Target, a thioredoxin family protein from Listeria: MREITNIQMKQILSDKKTGYVYVGRPSCPDCDPFQKKLRNALKETDRQGYYYNTDAARKADKNYTEIIKQMNVRVVPTLIYFTRGLETDRYKGDLDDTNQIKEWLQKQK

Starting antibody Fv: VH: QVQLVQSGAEVKKPGASVKVSCKAFGYTFTYNGMHWVRQAPGQGLEWVGWISTYGDYTRYAQKFQGRVTMTRDTSISTAYMELSRLRSDDTAVYYCARSEDFMIYDPIEYWGQGTMVTVSS VL: DIQMTQSPSSVSASVGDRVTIACQASQSLYDYLNWYQQRPGKAPQLLIYKADELQSGVPSRFSGSGSGTDFTLTINSLQPEDFATYYCQQDLSLPFTFGGGTKLEIK

Co-folded model of the target and the binder:
Amino acid sequence: MREITNIQMKQILSDKKTGYVYVGRPSCPDCDPFQKKLRNALKETDRQGYYYNTDAARKADKNYTEIIKQMNVRVVPTLIYFTRGLETDRYKGDLDDTNQIKEWLQKQK
Amino acid sequence: QVQLVQSGAEVKKPGASVKVSCKAFGYTFTYNGMHWVRQAPGQGLEWVGWISTYGDYTRYAQKFQGRVTMTRDTSISTAYMELSRLRSDDTAVYYCARSEDFMIYDPIEYWGQGTMVTVSS
Amino acid sequence: DIQMTQSPSSVSASVGDRVTIACQASQSLYDYLNWYQQRPGKAPQLLIYKADELQSGVPSRFSGSGSGTDFTLTINSLQPEDFATYYCQQDLSLPFTFGGGTKLEIK
């Protein structure tokens, strides 16, 4: 996964990009297990994603919360699929089930 | 002005259930999620859980998993916490509380007045 | 679960005194640490968030410091309204946990 900044996340939204965005932070103990499973699932399904690191985002700019609101992210970890700058799906499955993550990745068009 | 108004005190027997309501005023109810925090008499504060008032999804402390259900009714800007199979150590003041901003991790800023739930045999 | 240890459990002080309250976490919180004041019979009130940020409307005699596992709440020049119980709370990870509280009593 490619880690992205506040500016790069805004560009995904404004430039109408398509792809997976993982929202998480290293300081969250629940994120680390999910992130490892997501990396494996992306590799096994030959997919790439962006990583919006909210620890880094929070440190860089207090107003990063406007991006969080625009993405409707209330908890971490969160995994979203964007189609041309708009959310078209969000992972709601078991965070501990790599097969569910892979199936969800493979559903996105 | 933000205000959270909770239902009145309840007295229950062991094994019963209780449902506490929390009506929100002065803000967009679906913007901020709702925390529930309890305090046993003479004791500290204990986080029970949280509900997203937007998407109707929840997070519960493991201790309460299987006994607590948090719901909301957006038409009347009201959150609910139901605790089942009550026991004497569930006797506490139950607070609803709203985060300052959008995420569950944003600081808890506004509190309801509390609802005393007494469980006695 | 992240354990939060406050010290002292109680303190007696006089109006005008300076008081410090310590909070220690079982693992690094970074700056995900809040302080609450609770007056008898009242709901808690947020004083400090993000370890050292003063909540709007809170007097400047309150301050927070620390990061990682060790945090301090300081009250300079105590006022009569400051006699209450103080709690630290972590919002790094679920379940959120509170310290056991520090009761500040008038001497």
């Amino acid at each position: 996964m490619r880690e992205i900044t506040n500016i790069q996340m805004k560009q995904i939204l404004s430039d109408k990009k398509t792809g997976y965005v993982y929202v998480g932070r290293p300081s969250c103990p629940d994120c680390d297990p999910f992130q490892k499973k997501l990396r494996n699932a992306l590799k096994e399904t030959d997919r790439q994603g962006y990583y919006y690191n909210t620890d880094a985002a929070r440190k860089a700019d207090k107003n990063y919360t406007e991006i969080i609101k625009q993405m409707n992210v209330r908890v971490v970890p969160t995994l979203i699929y964007f189609t041309r700058g708009l959310e078209t799906d969000r992972y709601k499955g078991d965070l501990d089930d790599t097969n569910q993550i892979k199936e969800w990745l493979q559903k996105q068009k | 002005q933000v205000q959270l108004v909770q239902s009145g005190a309840e007295v229950k027997k062991p094994g019963a259930s209780v449902k506490v309501s929390c009506k929100a005023f002065g803000y967009t109810f679906t913007y901020n999620g709702m925390h529930w925090v309890r305090q046993a008499p003479g004791q500290g504060l204990e986080w029970v859980g949280w509900i997203s008032t937007y998407g109707d999804y929840t997070r519960y402390a493991q201790k309460f998993q299987g006994r607590v259900t948090m719901t909301r009714d957006t038409s009347i800007s009201t959150a609910y916490m139901e605790l089942s199979r009550l026991r004497s150590d569930d006797t506490a003041v139950y607070y609803c509380a709203r985060s300052e901003d959008f995420m569950i991790y944003d600081p808890i800023e506004y509190w309801g007045q509390g609802t005393m739930v007494t469980v006695s045999s | 679960d992240i354990q939060m240890t406050q010290s002292p459990s109680s303190v007696s002080a006089s109006v005008g005194d300076r008081v410090t309250i310590a909070c220690q976490a079982s693992q690094s919180l970074y700056d995900y640490l809040n302080w609450y004041q609770q007056r008898p019979g009242k709901a808690p009130q947020l004083l400090i968030y993000k370890a050292d940020e003063l909540q709007s409307g809170v007097p400047s005699r309150f301050s927070g410091s620390g990061s990682g596992t060790d945090f301090t709440l300081t009250i300079n020049s105590l006022q009569p309204e400051d006699f209450a119980t103080y709690y630290c709370q972590q919002d790094l990870s679920l379940p959120f946990t509170f310290g056991g509280g520090t009761k500040l009593e008038i001497k």

The site combined the target's loop residues Arg25 to Ser27 and Asn72 to Val76 with helical residues including Asp55, Arg58, Ile68 and Lys69. At the start, the binder's heavy chain covered Ile68, Lys69 and the Asn72 to Val76 stretch, while its light chain met the region around Arg25 and Arg58. Residues are numbered sequentially along each chain, not by an antibody scheme. All structures and binding outcomes here were computed, not measured. Each round mutated the template, meaning the best design up to that point.

Round 1 made heavy-chain p.Tyr105Thr in CDR-H3, and binding was expected to fall sharply relative to the template. The tyrosine had rested against target Val75 and Val76 and hydrogen-bonded to the Val76 backbone. The variant could not be placed reliably on the target, but threonine was probably too short to do either job.

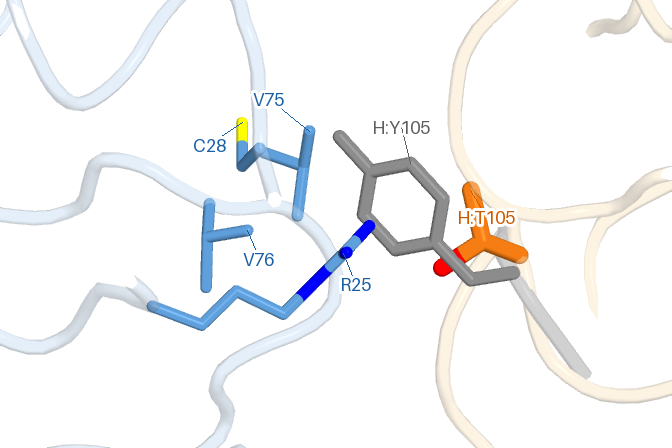
Heavy-chain p.Tyr105Thr beside target Arg25, Val75 and Val76, with the old side chain gray, the new one orange and target residues blue. Each close-up shows one of several predicted models, with close polar atoms joined by dashes; only those that persist from model to model count as bonds in the text.

Round 2 evaluated heavy-chain p.Phe102Val in CDR-H3, and the prediction was neutral, so the template stayed. Valine kept target Lys69 and Arg74 and reached Ile68, but gave up Asn72 and Val73. Nearby, heavy-chain Tyr54 gained a hydrogen bond to target Asn72 and heavy-chain Asp101 met Thr65, while CDR-H1 lost contacts with Lys69 and a hydrogen bond to Arg74. These gains and losses may have cancelled out.

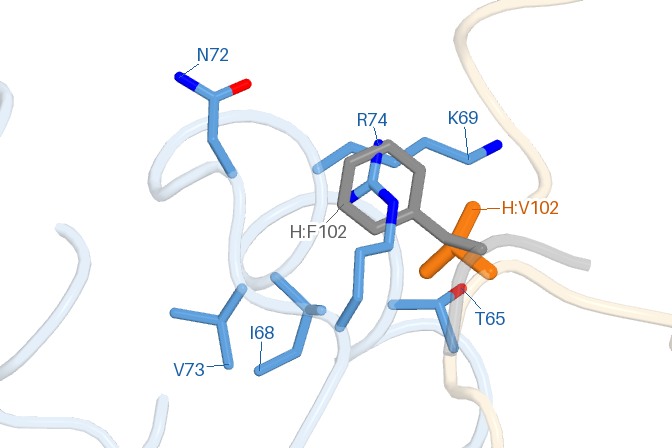
Heavy-chain p.Phe102Val beside target Ile68, Lys69, Asn72, Val73 and Arg74.

With light-chain p.Leu92Phe in CDR-L3, the round 3 complex was predicted to form far less readily. Leucine had packed against target Ser27 while its backbone hydrogen-bonded to Arg25. No dependable binding geometry emerged for the variant, so crowding by the rigid ring was only a plausible explanation.

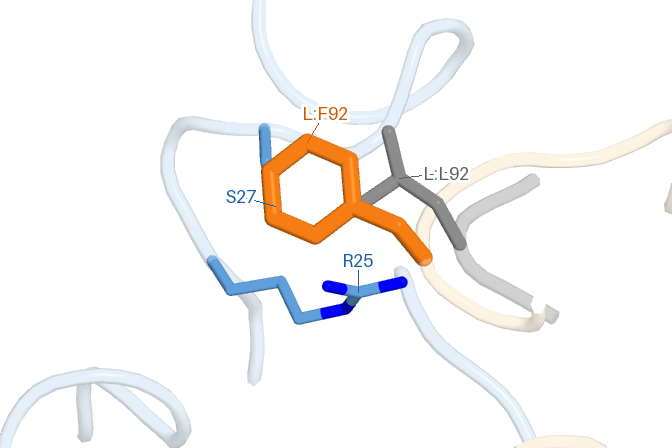
Light-chain p.Leu92Phe beside target Arg25 and Ser27.

Round 4 introduced heavy-chain p.Tyr57Trp in CDR-H2, and binding was expected to stay about level. The larger ring traded contact with target Val75 for Arg74, and heavy-chain Phe102 picked up target Ile68. The exchange offered no apparent advantage and was not kept.

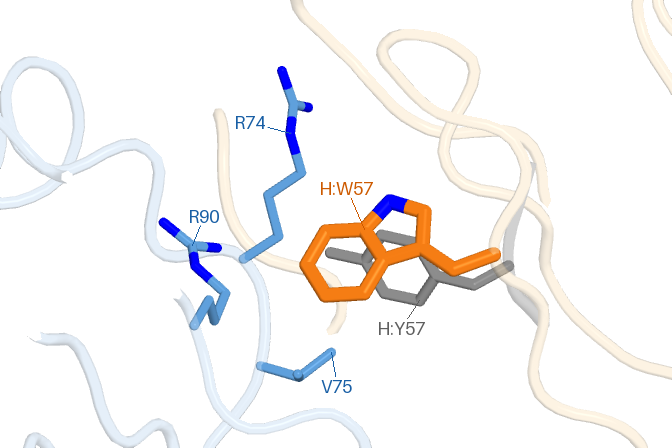
Heavy-chain p.Tyr57Trp beside target Arg74, Val75 and Arg90.

Light-chain p.Tyr32Phe in CDR-L1 was assessed in round 5, and the computed call was neutral. Removing the hydroxyl removed the hydrogen bond to target Asp55. The ring stayed against Arg25, but neither it nor light-chain Lys50 still packed against target Arg58. That hydrogen bond may have been worth little, as is common when water competes for both partners. The template kept tyrosine.

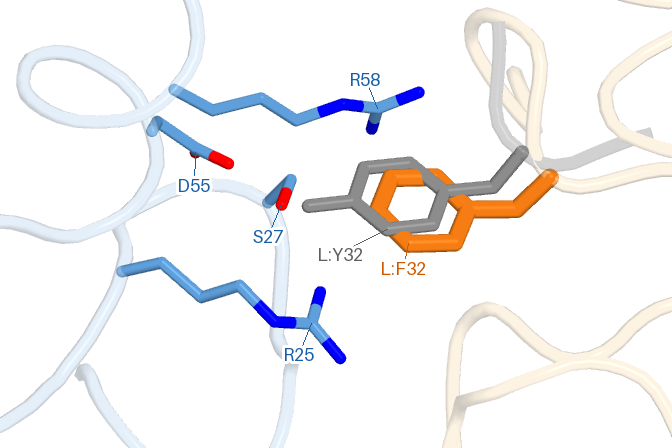
Light-chain p.Tyr32Phe beside target Arg25, Asp55 and Arg58.

Round 6 combined heavy-chain p.Tyr57Leu + p.Ile104Val with light-chain p.Asp31Ile, and the complex was predicted to form less readily. Heavy-chain Leu57 only grazed target Val75, where tyrosine had packed, whereas Val104 in CDR-H3 preserved both its Val75 contact and its backbone hydrogen bond with Arg74. In CDR-L1, isoleucine could not replace the aspartate's salt bridge to target Arg58. Binder tyrosines also lost their packing against target Arg25, Ser27 and Lys69. The missing salt bridge was a reasonable suspect, though no mutation was isolated.

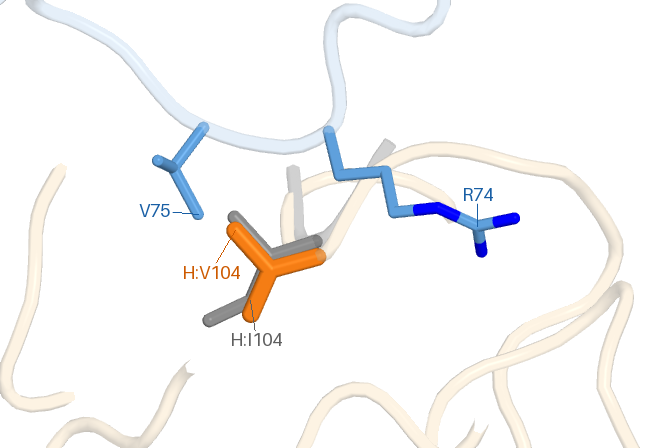
Heavy-chain p.Ile104Val beside target Arg74 and Val75.

Round 7 joined heavy-chain p.Phe102Tyr + p.Tyr105Asn with light-chain p.Asp31Asn, and binding was expected to decrease greatly. The original residues had supplied packing along target Lys69 and Asn72 to Val76, the Val76 hydrogen bond and the Arg58 salt bridge. The variant had no trustworthy placement. Losing heavy-chain Tyr105 might have been enough, given round 1, but the other mutations could have contributed.

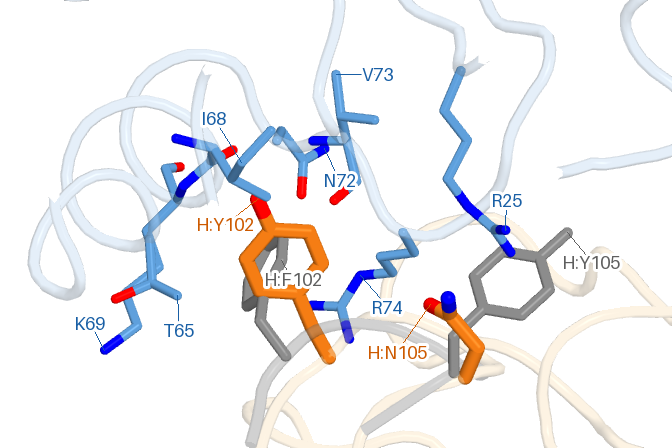
Heavy-chain p.Phe102Tyr + p.Tyr105Asn laid onto the template's pose, near target Arg25, Ile68, Lys69 and Arg74.

Round 8 evaluated heavy-chain p.Phe102Ile, and the prediction was favorable. Isoleucine held the phenylalanine's contacts with target Lys69, Asn72, Val73 and Arg74 and added Ile68, although heavy-chain Tyr31 lost its hydrogen bond to Lys69. A branched aliphatic side chain seemed to fit between helix and loop, provided it was long enough: valine had also reached Ile68, but had let go of part of the loop. This variant became the template.

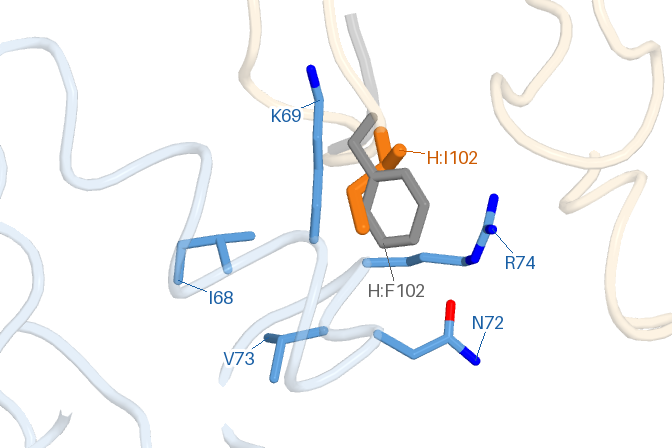
Heavy-chain p.Phe102Ile beside target Ile68, Lys69, Asn72, Val73 and Arg74.

In round 9, with heavy-chain p.Ile104Val and light-chain p.Lys50Leu + p.Ser93Asp, the complex was predicted to form less readily. Heavy-chain Val104 again retained the isoleucine's contacts. Leu50 in CDR-L2 scarcely reached target Arg58, against which lysine had packed despite their like charges, and light-chain Tyr32 lost its packing there too. Asp93 in CDR-L3 still met target Pro29 but brought a negative charge close to target Asp30. Repulsion and looser packing were both possible causes.

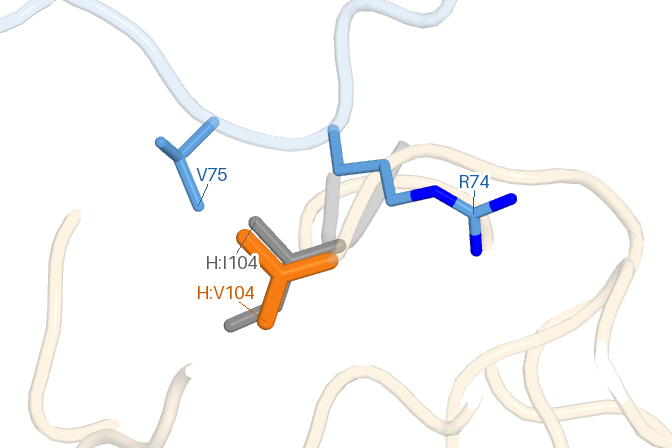
Heavy-chain p.Ile104Val with target Arg74 and Val75.

Round 10 made heavy-chain p.Met103Leu in CDR-H3, and binding was expected to decrease. Both side chains touched target Val73, Arg74 and Val75, but only methionine extended to Ile68. Because both are hydrophobic, the difference probably lay in the reach and flexibility of the unbranched chain.

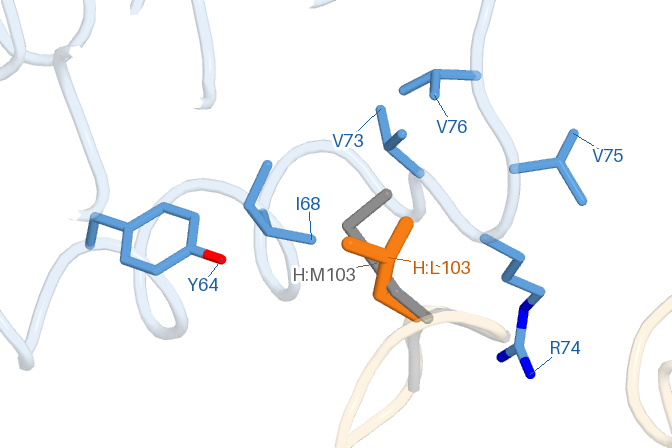
Heavy-chain p.Met103Leu beside target Tyr64, Ile68 and Val73 to Val76.

Light-chain p.Leu92Val was assessed in round 11, and the computed call was favorable. The backbone hydrogen bond to target Arg25 and the packing against Ser27 were unchanged, so the contacts did not explain the gain. Together with the phenylalanine result, it suggested that a compact side chain suited this spot. Valine was carried into the template.

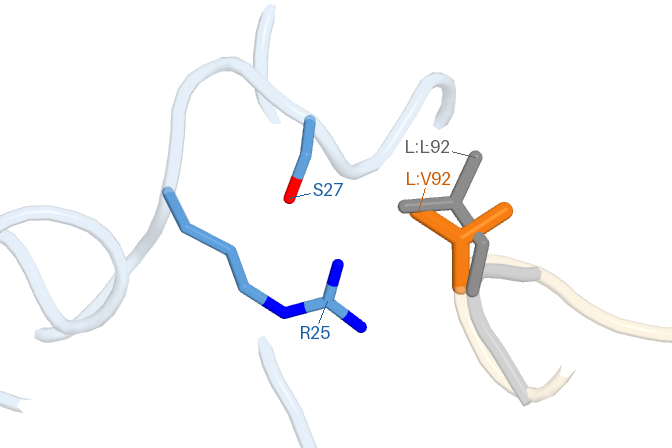
Light-chain p.Leu92Val beside target Arg25 and Ser27.

Round 12 paired heavy-chain p.Ser52Glu with light-chain p.Tyr30Ser + p.Val92Gln, and the complex was predicted to form less readily. Glu52 in CDR-H2 lay against target Arg74, which serine had only brushed, but made no salt bridge. Ser30 in CDR-L1 lost the tyrosine's packing against target Ser27, while light-chain Gln92 kept the valine's contacts. Either the missing ring or the longer, polar residue at 92 could have mattered, and the glutamate could not be ruled out.

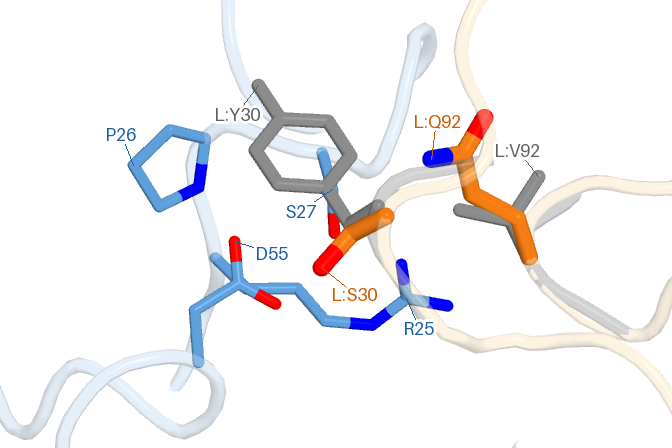
Light-chain p.Tyr30Ser + p.Val92Gln beside target Arg25, Pro26, Ser27 and Asp55.

Round 13 brought together heavy-chain p.Tyr31Asp + p.Ser52Asp and light-chain p.Leu29Val, and binding was expected to increase. Heavy-chain Asp52 formed a salt bridge with target Arg74. Asp31 in CDR-H1 kept the backbone hydrogen bond to Arg74 but lost the tyrosine's packing against Lys69, and heavy-chain Asp101 lost its salt bridge to that lysine. Position 29 in CDR-L1 had no lasting target contact before or after. Negative charge around Arg74 plausibly outweighed the losses, but the credit belonged to the set, and all three mutations entered the template.

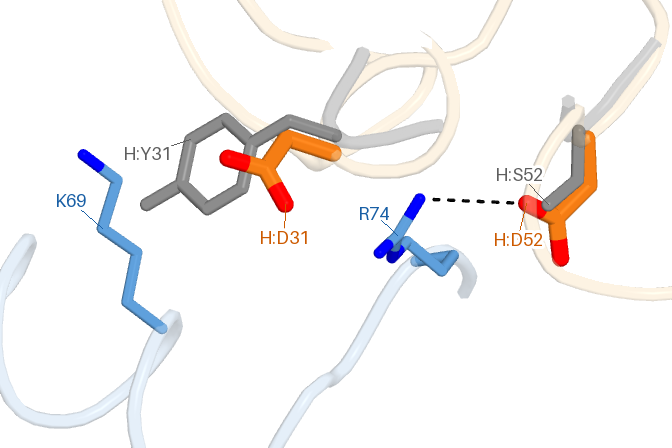
Heavy-chain p.Tyr31Asp + p.Ser52Asp beside target Lys69 and Arg74.

Round 14 evaluated heavy-chain p.Met34Ile + p.Asp56Gly + p.Met103Leu, and the prediction was unfavorable. Positions 34 in CDR-H1 and 56 in CDR-H2 made no consistent target contact in either form. At 103, leucine kept target Val73 and Arg74 but exchanged Ile68 for Val75. The loss of Ile68 echoed round 10, although the other mutations might have altered loop shape.

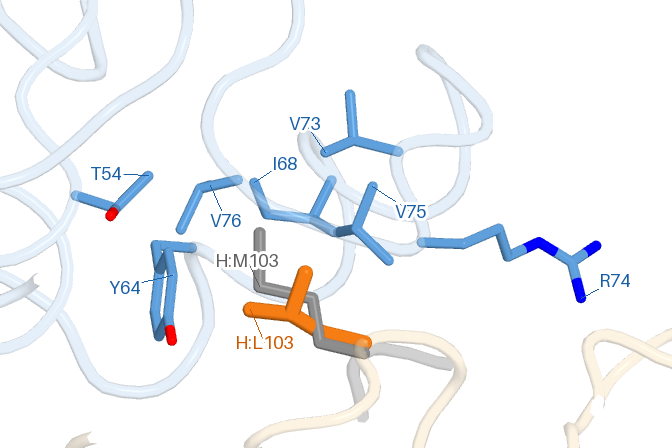
Heavy-chain p.Met103Leu beside target Thr54, Ile68 and Val73 to Val76.

With heavy-chain p.Met103Leu alone in round 15, the complex was predicted to form less readily. Leucine again gained target Val75 and lost Ile68. This mutation was therefore enough for a setback without its round 14 companions, and touching Val75 apparently did not make up for leaving the helix.

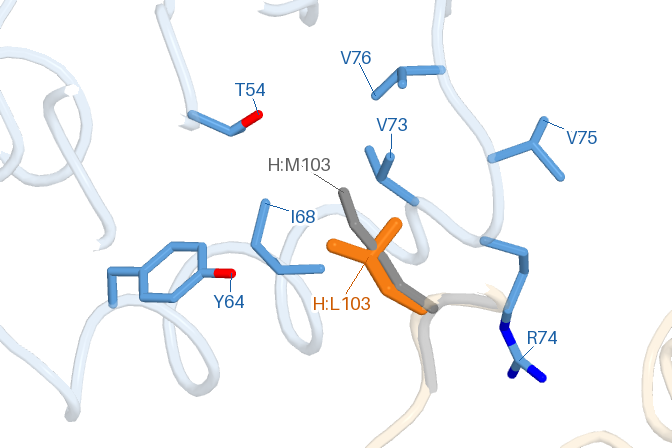
Heavy-chain p.Met103Leu with target Tyr64, Ile68 and Val73 to Val76.

Round 16 made heavy-chain p.Asn32Tyr in CDR-H1, and binding was expected to remain about level. Asparagine had only skimmed target Arg74, and tyrosine did little more with Arg74 and Lys69. Heavy-chain Asp101 regained its salt bridge to target Lys69 without evident benefit, suggesting that this pairing counted for little. The mutation was not kept.

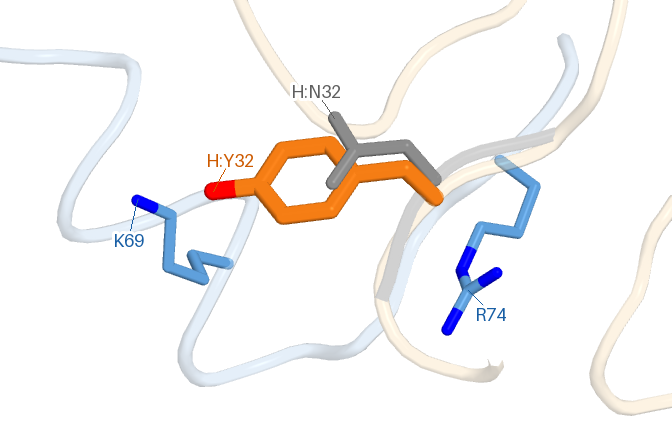
Heavy-chain p.Asn32Tyr beside target Lys69 and Arg74.

The best design overall carried heavy-chain p.Tyr31Asp + p.Ser52Asp + p.Phe102Ile and light-chain p.Leu29Val + p.Leu92Val. It was predicted to bind far better than the starting Fv, and its interface was modelled with confidence.

Final sequence: VH: QVQLVQSGAEVKKPGASVKVSCKAFGYTFTDNGMHWVRQAPGQGLEWVGWIDTYGDYTRYAQKFQGRVTMTRDTSISTAYMELSRLRSDDTAVYYCARSEDIMIYDPIEYWGQGTMVTVSS VL: DIQMTQSPSSVSASVGDRVTIACQASQSVYDYLNWYQQRPGKAPQLLIYKADELQSGVPSRFSGSGSGTDFTLTINSLQPEDFATYYCQQDVSLPFTFGGGTKLEIK

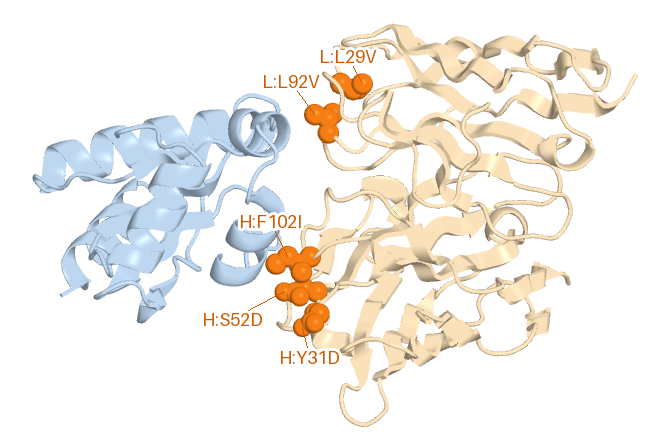
The whole final complex, with the target pale blue, the binder pale orange and side chains that differ from the start as orange spheres.

The predictions favored a binder with CDR-H3 laid along target Asn72 to Val76 and reaching across to Ile68. On the heavy chain, that meant branched isoleucine at 102, long, flexible methionine at 103, a backbone hydrogen bond from 104 to target Arg74, and tyrosine at 105 for both packing and hydrogen bonding. Aspartates at heavy-chain 31 and 52, around target Arg74, were favored as part of a combination. On the light chain, the predictions preferred compact valine at 92, in a design that retained Tyr30 against target Ser27 and both Asp31 and Lys50 at target Arg58. Heavy-chain 57 and light-chain 32 each tolerated another aromatic residue.

The clearest things to avoid were a short polar residue at heavy-chain 105, a bulky ring at light-chain 92 and leucine at heavy-chain 103. Combined mutations also argued, less firmly, against stripping contacts from target Arg58 or placing an acid at light-chain 93 beside target Asp30.